Biochemist: The target is a VapC family toxin from a Verrucomicrobiota type II toxin-antitoxin system. The site is mostly helical, with exposed hydrophobic side chains next to several acidic ones. How does a nanobody cover the greasy part while accommodating the charges?

The target sequence is MTVVLDTNAYSEWVRDGLWAEEIETATLLVIPAPVLGELRDGFLKGTRAAMNEKVLSALLESTMVAVASIGESTTHHYARFKNELRKMGKPIPTNDIWIAAIAHEVGGILLTSDAHFKYLPQVKTKLR

The starting nanobody is QVQLQESGGGLVQPGGSLRLSCAASGTISSLYNMGWYRQAPGKERELVASILSLDIKVYAESVEGRFTISRDNVKNTLYLQMNSLKPEDTAMYYCRDIYTDSWGQGTQVTVSS

Here is the predicted structure of the unmutated complex.
Amino acid sequence: MTVVLDTNAYSEWVRDGLWAEEIETATLLVIPAPVLGELRDGFLKGTRAAMNEKVLSALLESTMVAVASIGESTTHHYARFKNELRKMGKPIPTNDIWIAAIAHEVGGILLTSDAHFKYLPQVKTKLR
Amino acid sequence: QVQLQESGGGLVQPGGSLRLSCAASGTISSLYNMGWYRQAPGKERELVASILSLDIKVYAESVEGRFTISRDNVKNTLYLQMNSLKPEDTAMYYCRDIYTDSWGQGTQVTVSS
């Protein structure tokens, strides 16, 4: 099965061991490009940037891991989701809409602790 | 509920080697994210090495190149191979299952001539 991480899920995995089984047993683990951006922004704010980048780089070298970019087809999912959220009066951060669009496009299960994704029921999620 | 028991510590001369073992028992589904930590007298407990999902290994800078973490999922055992030991490696070494935040009782490593 294809599994997708949001930014907090990655951090919870490294720090707390949450999601460790889902990551170990996934057929494909997908990291959205916006997630990588948020992680690296966070690394630069802290004092352990080199160590944090080393852990992330080791994950990205695994043959079971892929980075998912935003492509033209992704933009259709993004626009639809943003309009649906606006109609509901439930705006969420822009990066989360991109993460949701990518997760939907790749047909993956999004691992998340953020209940915001419940507003997009077409996105498969495992909420913890 | 995970129970962890460390072994393999002891007294060794500088430049020597030791292999620590951590046997896991109880209700465990995996050893996916585990670590070795150490605490020297008067210091806070610090990470030495961890092993995460997909066999990703992380080492403290002070031990990289000298220590190797590994696991045997058949035996449910985590290992720490410690080579080129220095007096500053002297500490109580603890095994931890990160997800359950379970700790062993520790095994003493003393590097002294």

Structural biologist: All the structures and binding effects here are computed, so they are plausible estimates and not measurements. Numbering runs sequentially along each chain, without an antibody scheme. Initially, the nanobody's CDR2 lies across the target's W13, I23 and nearby hydrophobic residues, CDR1 reaches E21 and E24, and CDR3 meets D16, G17 and L18.

Biochemist: Take I56Q in CDR2, where the isoleucine touches the target's W13, A58 and L59. What happens?

Structural biologist: The modelled interaction gets much weaker, and the nanobody has no reliable placement. A polar amide is probably a poor substitute against three nonpolar neighbours. The starting sequence remains the working design.

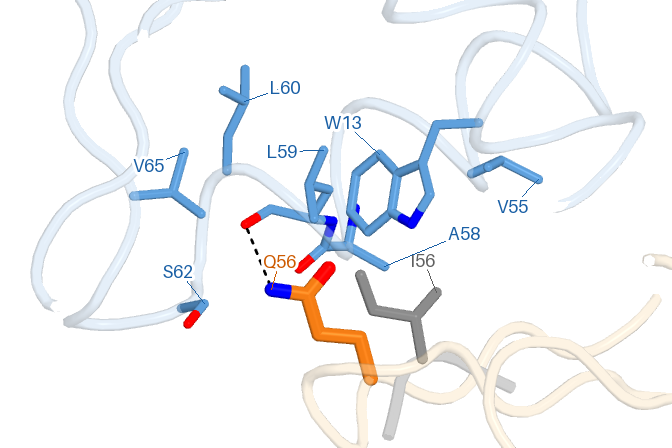
I56Q near the target's W13, A58 and L59, with the old side chain gray, the new one orange and target residues blue. The close-ups each come from a single predicted structure, whose polar contacts are dashed; the description keeps to bonds found in a majority of the models.

Biochemist: What about V58Y? That CDR2 valine rests against the target's M51 and V55.

Structural biologist: This variant is predicted to interact far more weakly, and its position is too uncertain to assign contacts. Tyrosine may be too large to fit against that helix. Valine stays.

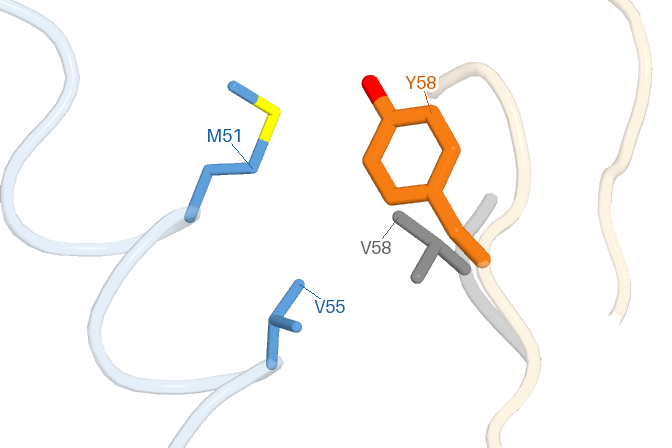
V58Y beside the target's M51 and V55.

Biochemist: I56F puts an aromatic ring where the isoleucine meets the target's W13, A58 and L59. How does that fare?

Structural biologist: Again the modelled interaction is much weaker, with no dependable pose. Phenylalanine is hydrophobic, so greasiness alone seems insufficient. Taken with the glutamine result, this suggests the position needs a compact aliphatic shape.

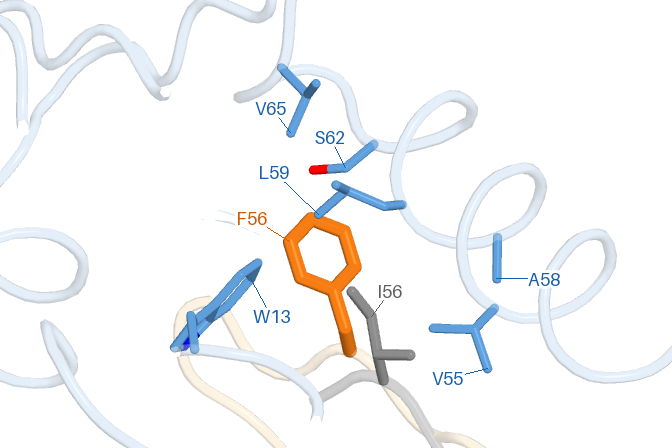
I56F with the target's W13, V55, A58 and L59.

Biochemist: L52M+D55L changes two CDR2 residues. L52 touches the target's W13, while D55 has no consistent partner.

Structural biologist: The pair greatly weakens the modelled interaction and leaves the docking unresolved. Methionine might fit the tryptophan less well, or leucine might disturb the loop, but this variant cannot separate the two. Neither is kept.

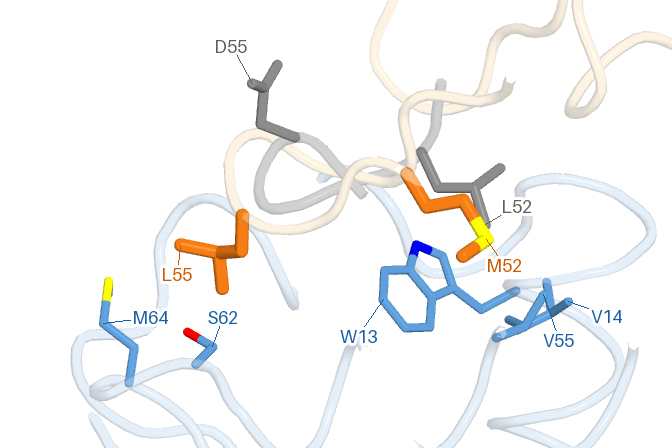
L52M+D55L near the target's W13, V14, S62 and M64.

Biochemist: And L54F? This CDR2 leucine contacts the target's I23, and its backbone hydrogen-bonds to E24.

Structural biologist: The predicted interaction is far weaker, and no trustworthy arrangement emerges. The ring plausibly needs more room than the leucine, which could displace the backbone from its hydrogen bond. The working design is unchanged.

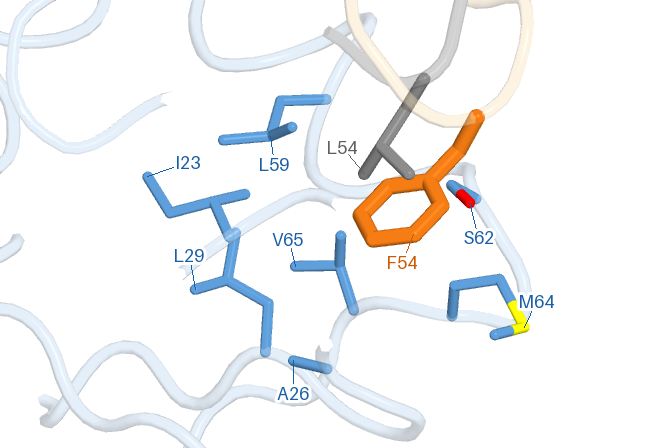
L54F among the target's I23, L29, L59 and M64.

Biochemist: D55T alters only that CDR2 aspartate, which has no steady contact with the target.

Structural biologist: The modelled interaction weakens sharply, and the nanobody cannot be placed with confidence. Contacts don't explain this. One possibility is that the loop's turn needs a backbone shape that aspartate adopts more easily than beta-branched threonine. Aspartate stays.

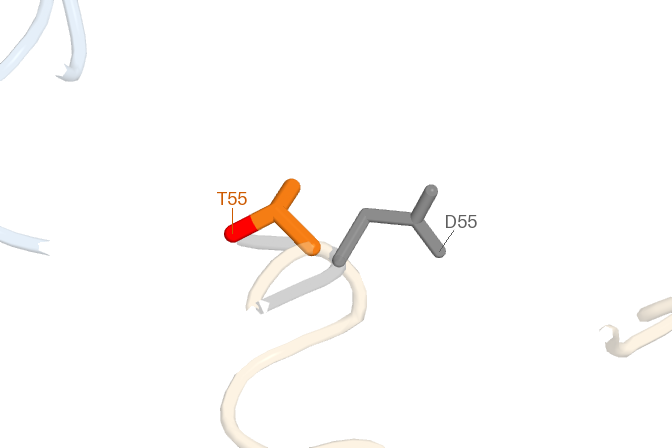
D55T laid onto the earlier design's pose, with no target residue close enough to draw.

Biochemist: In S29N+L54A, the CDR1 serine has no regular partner, and the CDR2 leucine is the one against the target's I23 and E24.

Structural biologist: Here the modelled interaction is much weaker, so both mutations are dropped. A54 keeps the backbone bond to E24 and touches the target's M64, but loses I23. N29 finds no steady partner. The nanobody's R71 gains a salt bridge to E24, while its V58 loses the target's M51. Reduced hydrophobic packing is a likely cause, though the alanine is not tested alone.

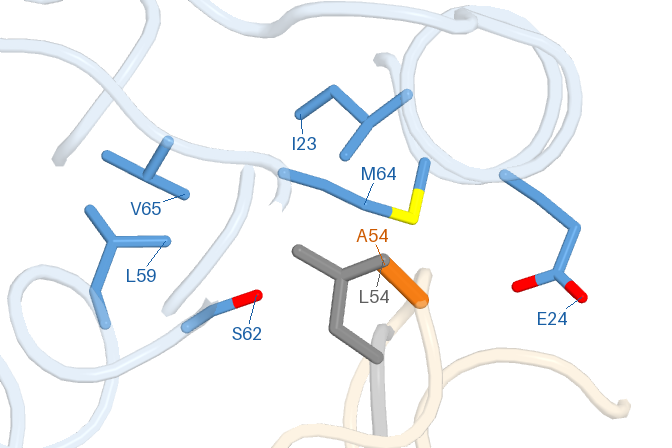
The L54A mutation with the target's I23, E24 and M64.

Biochemist: Over in CDR3, Y99 lies against the target's G17 and L18. What does Y99K do?

Structural biologist: It strengthens the modelled interaction and enters the working design. Lysine keeps G17 but gives up L18, and the nanobody's I56 loses W13, so added contacts don't account for the gain. A positive charge may suit a surface carrying D16 and E21, although no salt bridge appears in this variant.

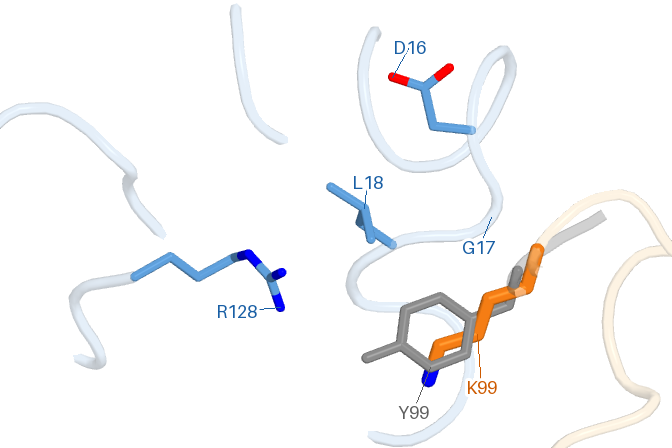
Y99K near the target's D16, G17 and L18.

Biochemist: With that lysine in place, consider Y32L. The CDR1 tyrosine touches the target's A20, E21 and E24.

Structural biologist: The modelled interaction gets stronger, and the working design now carries Y99K+Y32L. Leucine retains all three partners. The nanobody's S30 now touches and hydrogen-bonds to the target's E21, and K99 forms a salt bridge with the same glutamate, while S53 loses contact with E24. The smaller side chain probably lets these polar groups close around E21.

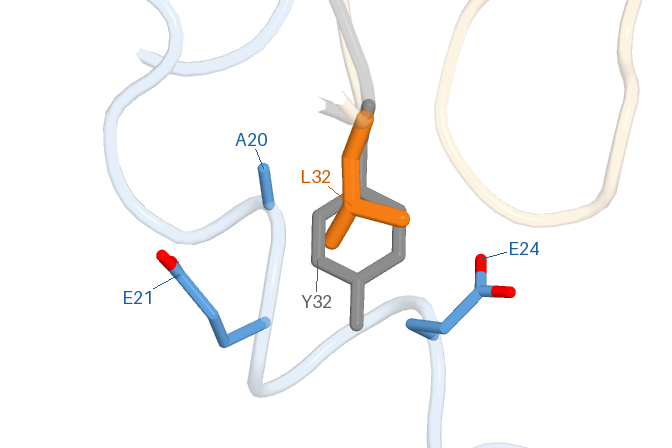
Y32L against the target's A20, E21 and E24.

Biochemist: What of L52H+K57R in CDR2? The leucine sits against the target's W13, and the lysine only grazes the target's A58.

Structural biologist: A much weaker interaction is predicted, and neither is carried forward. H52 still meets W13 and R57 still skims A58, but the nanobody's S30 loses its hydrogen bond and packing with E21. The more polar histidine may shift how the loops sit, though arginine could contribute too.

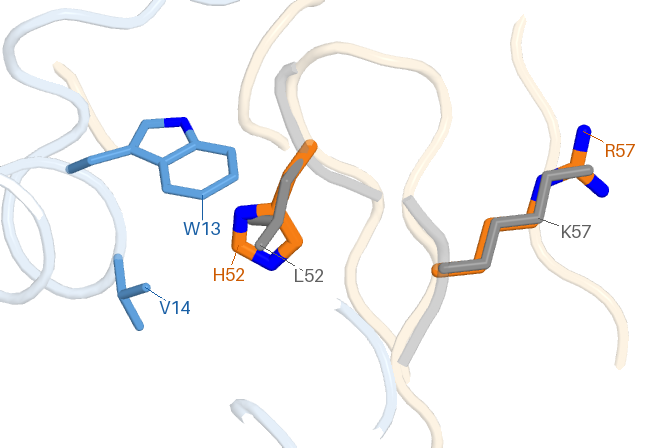
L52H+K57R with the target's W13 and V14.

Biochemist: How about L54I? In the working design, this leucine touches the target's I23, E24, L29 and M64, and retains its backbone bond to E24.

Structural biologist: The modelled interaction is essentially unchanged, so leucine stays. Isoleucine loses the target's L29 but keeps the rest, and the nanobody's S53 gains packing against A20 and E24. Together with the phenylalanine and alanine variants, this suggests a preference for a medium-sized aliphatic residue.

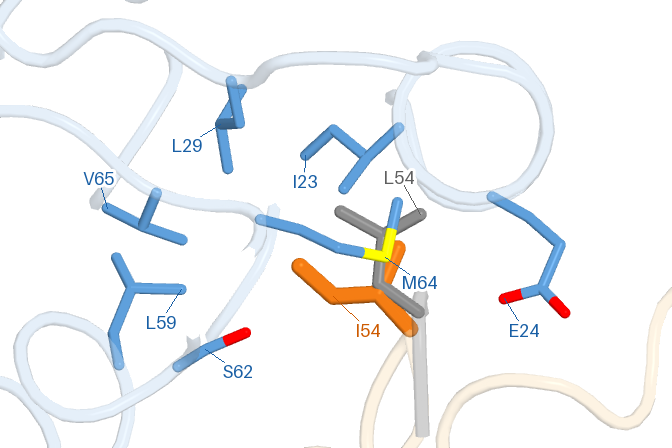
L54I among the target's I23, E24, L29 and M64.

Biochemist: S29V replaces the CDR1 serine that has no lasting contact with the target.

Structural biologist: The predicted interaction holds about level. Valine finds no steady partner either, so its hydrophobic surface presumably has nothing on the target to cover. Serine is retained.

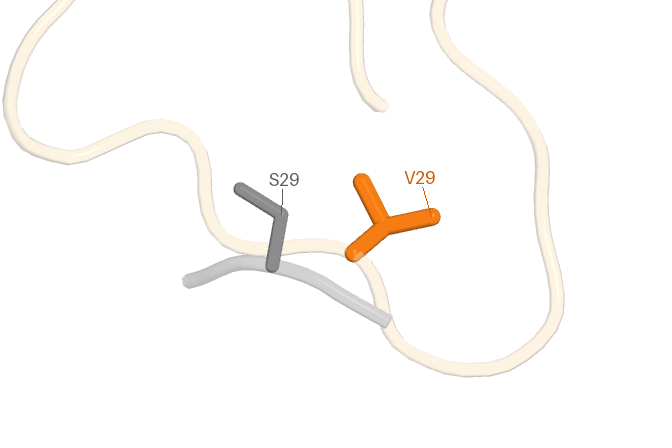
S29V, with no target residue near enough to show.

Biochemist: Then there is N33T+S53Y. In CDR1, N33 hydrogen-bonds to the backbone of the target's W13 and touches G17. In CDR2, S53 hydrogen-bonds to W13 and the A20 backbone, and nestles against W13 and I23.

Structural biologist: The modelled interaction becomes far weaker, with no convincing pose, and both are discarded. Threonine may be too short to reach the target's backbone, and tyrosine too bulky for the serine's niche. Either could be responsible.

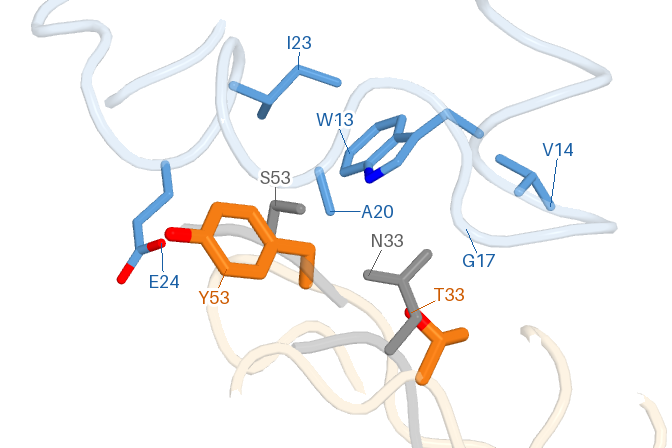
N33T+S53Y near the target's W13, G17, A20 and I23.

Biochemist: What does S53D do alone, replacing that serine between the target's W13, A20 and I23?

Structural biologist: It too makes the modelled interaction much weaker and leaves the placement uncertain. Unlike a hydroxyl, a carboxylate cannot donate a hydrogen bond to a backbone carbonyl, and it would be partly buried near the target's acidic E24. This niche appears to need something small and neutral, so serine remains.

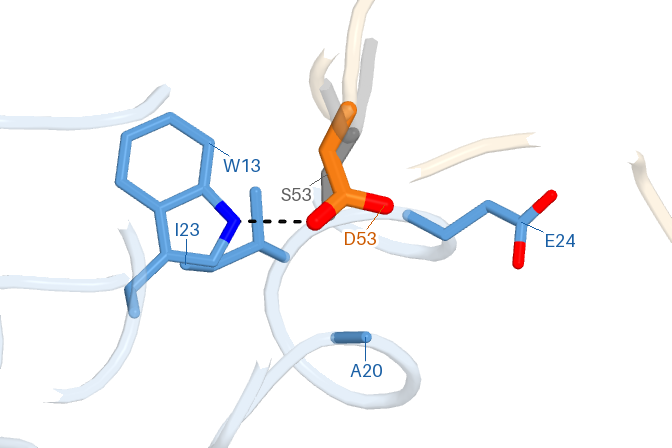
S53D beside the target's W13, A20, I23 and E24.

Biochemist: I28G+D55N changes one residue in CDR1 and one in CDR2. Neither has a steady contact with the target.

Structural biologist: Together they make the modelled interaction stronger, and both join the working design. Neither new residue gains a steady partner, though the nanobody's S53 regains contact with the target's E24. The effect is presumably indirect. Glycine could free CDR1, while asparagine could preserve a turn that threonine may not support and remove a negative charge near an acidic site. The credit cannot be divided.

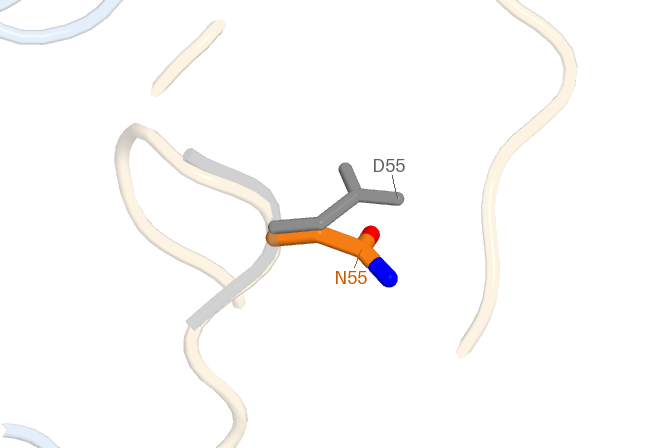
The D55N mutation, with no target residue close enough to be drawn.

Biochemist: Which design is best overall?

Structural biologist: The one carrying I28G+Y32L+D55N+Y99K. Its modelled interaction is much stronger than the starting nanobody's, and its interface is predicted with confidence.

Its sequence is QVQLQESGGGLVQPGGSLRLSCAASGTGSSLLNMGWYRQAPGKERELVASILSLNIKVYAESVEGRFTISRDNVKNTLYLQMNSLKPEDTAMYYCRDIKTDSWGQGTQVTVSS

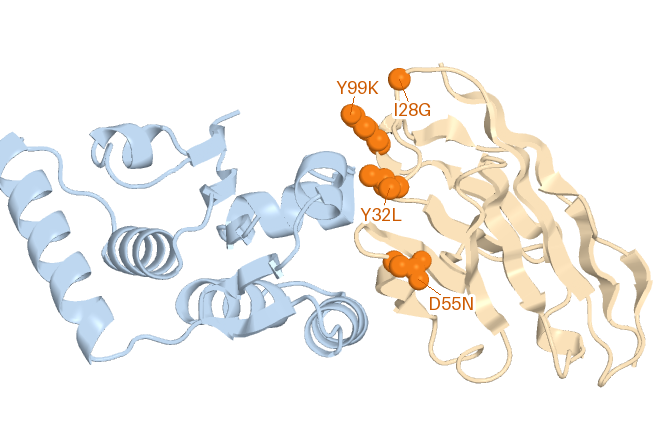
The whole final complex, with the target pale blue, the nanobody pale orange and side chains that differ from the start as orange spheres.

Biochemist: So what does this target want from a binder?

Structural biologist: The predictions favor a closely fitted, largely aliphatic CDR2. That means L52 against the target's W13, leucine or isoleucine at 54 against I23 and M64, I56 against A58 and L59, and V58 against V55. Small, neutral S53 and CDR1's N33 supply hydrogen bonds around W13.

At the acidic edge, they favor leucine over tyrosine at nanobody position 32, and lysine at 99, which joins S30 in engaging the target's E21. The nanobody's I98 touches D16, and its framework adds L47 against M51 and a salt bridge from E64 to the target's K54, although none of these three is varied. Glycine at 28 and asparagine at 55 are favored as a pair.

The predictions argue against aromatic rings at nanobody positions 54, 56 and 58, glutamine at 56, aspartate at 53 and threonine at 55. That threonine shows how even a residue with no steady target contact can matter greatly to the modelled interaction.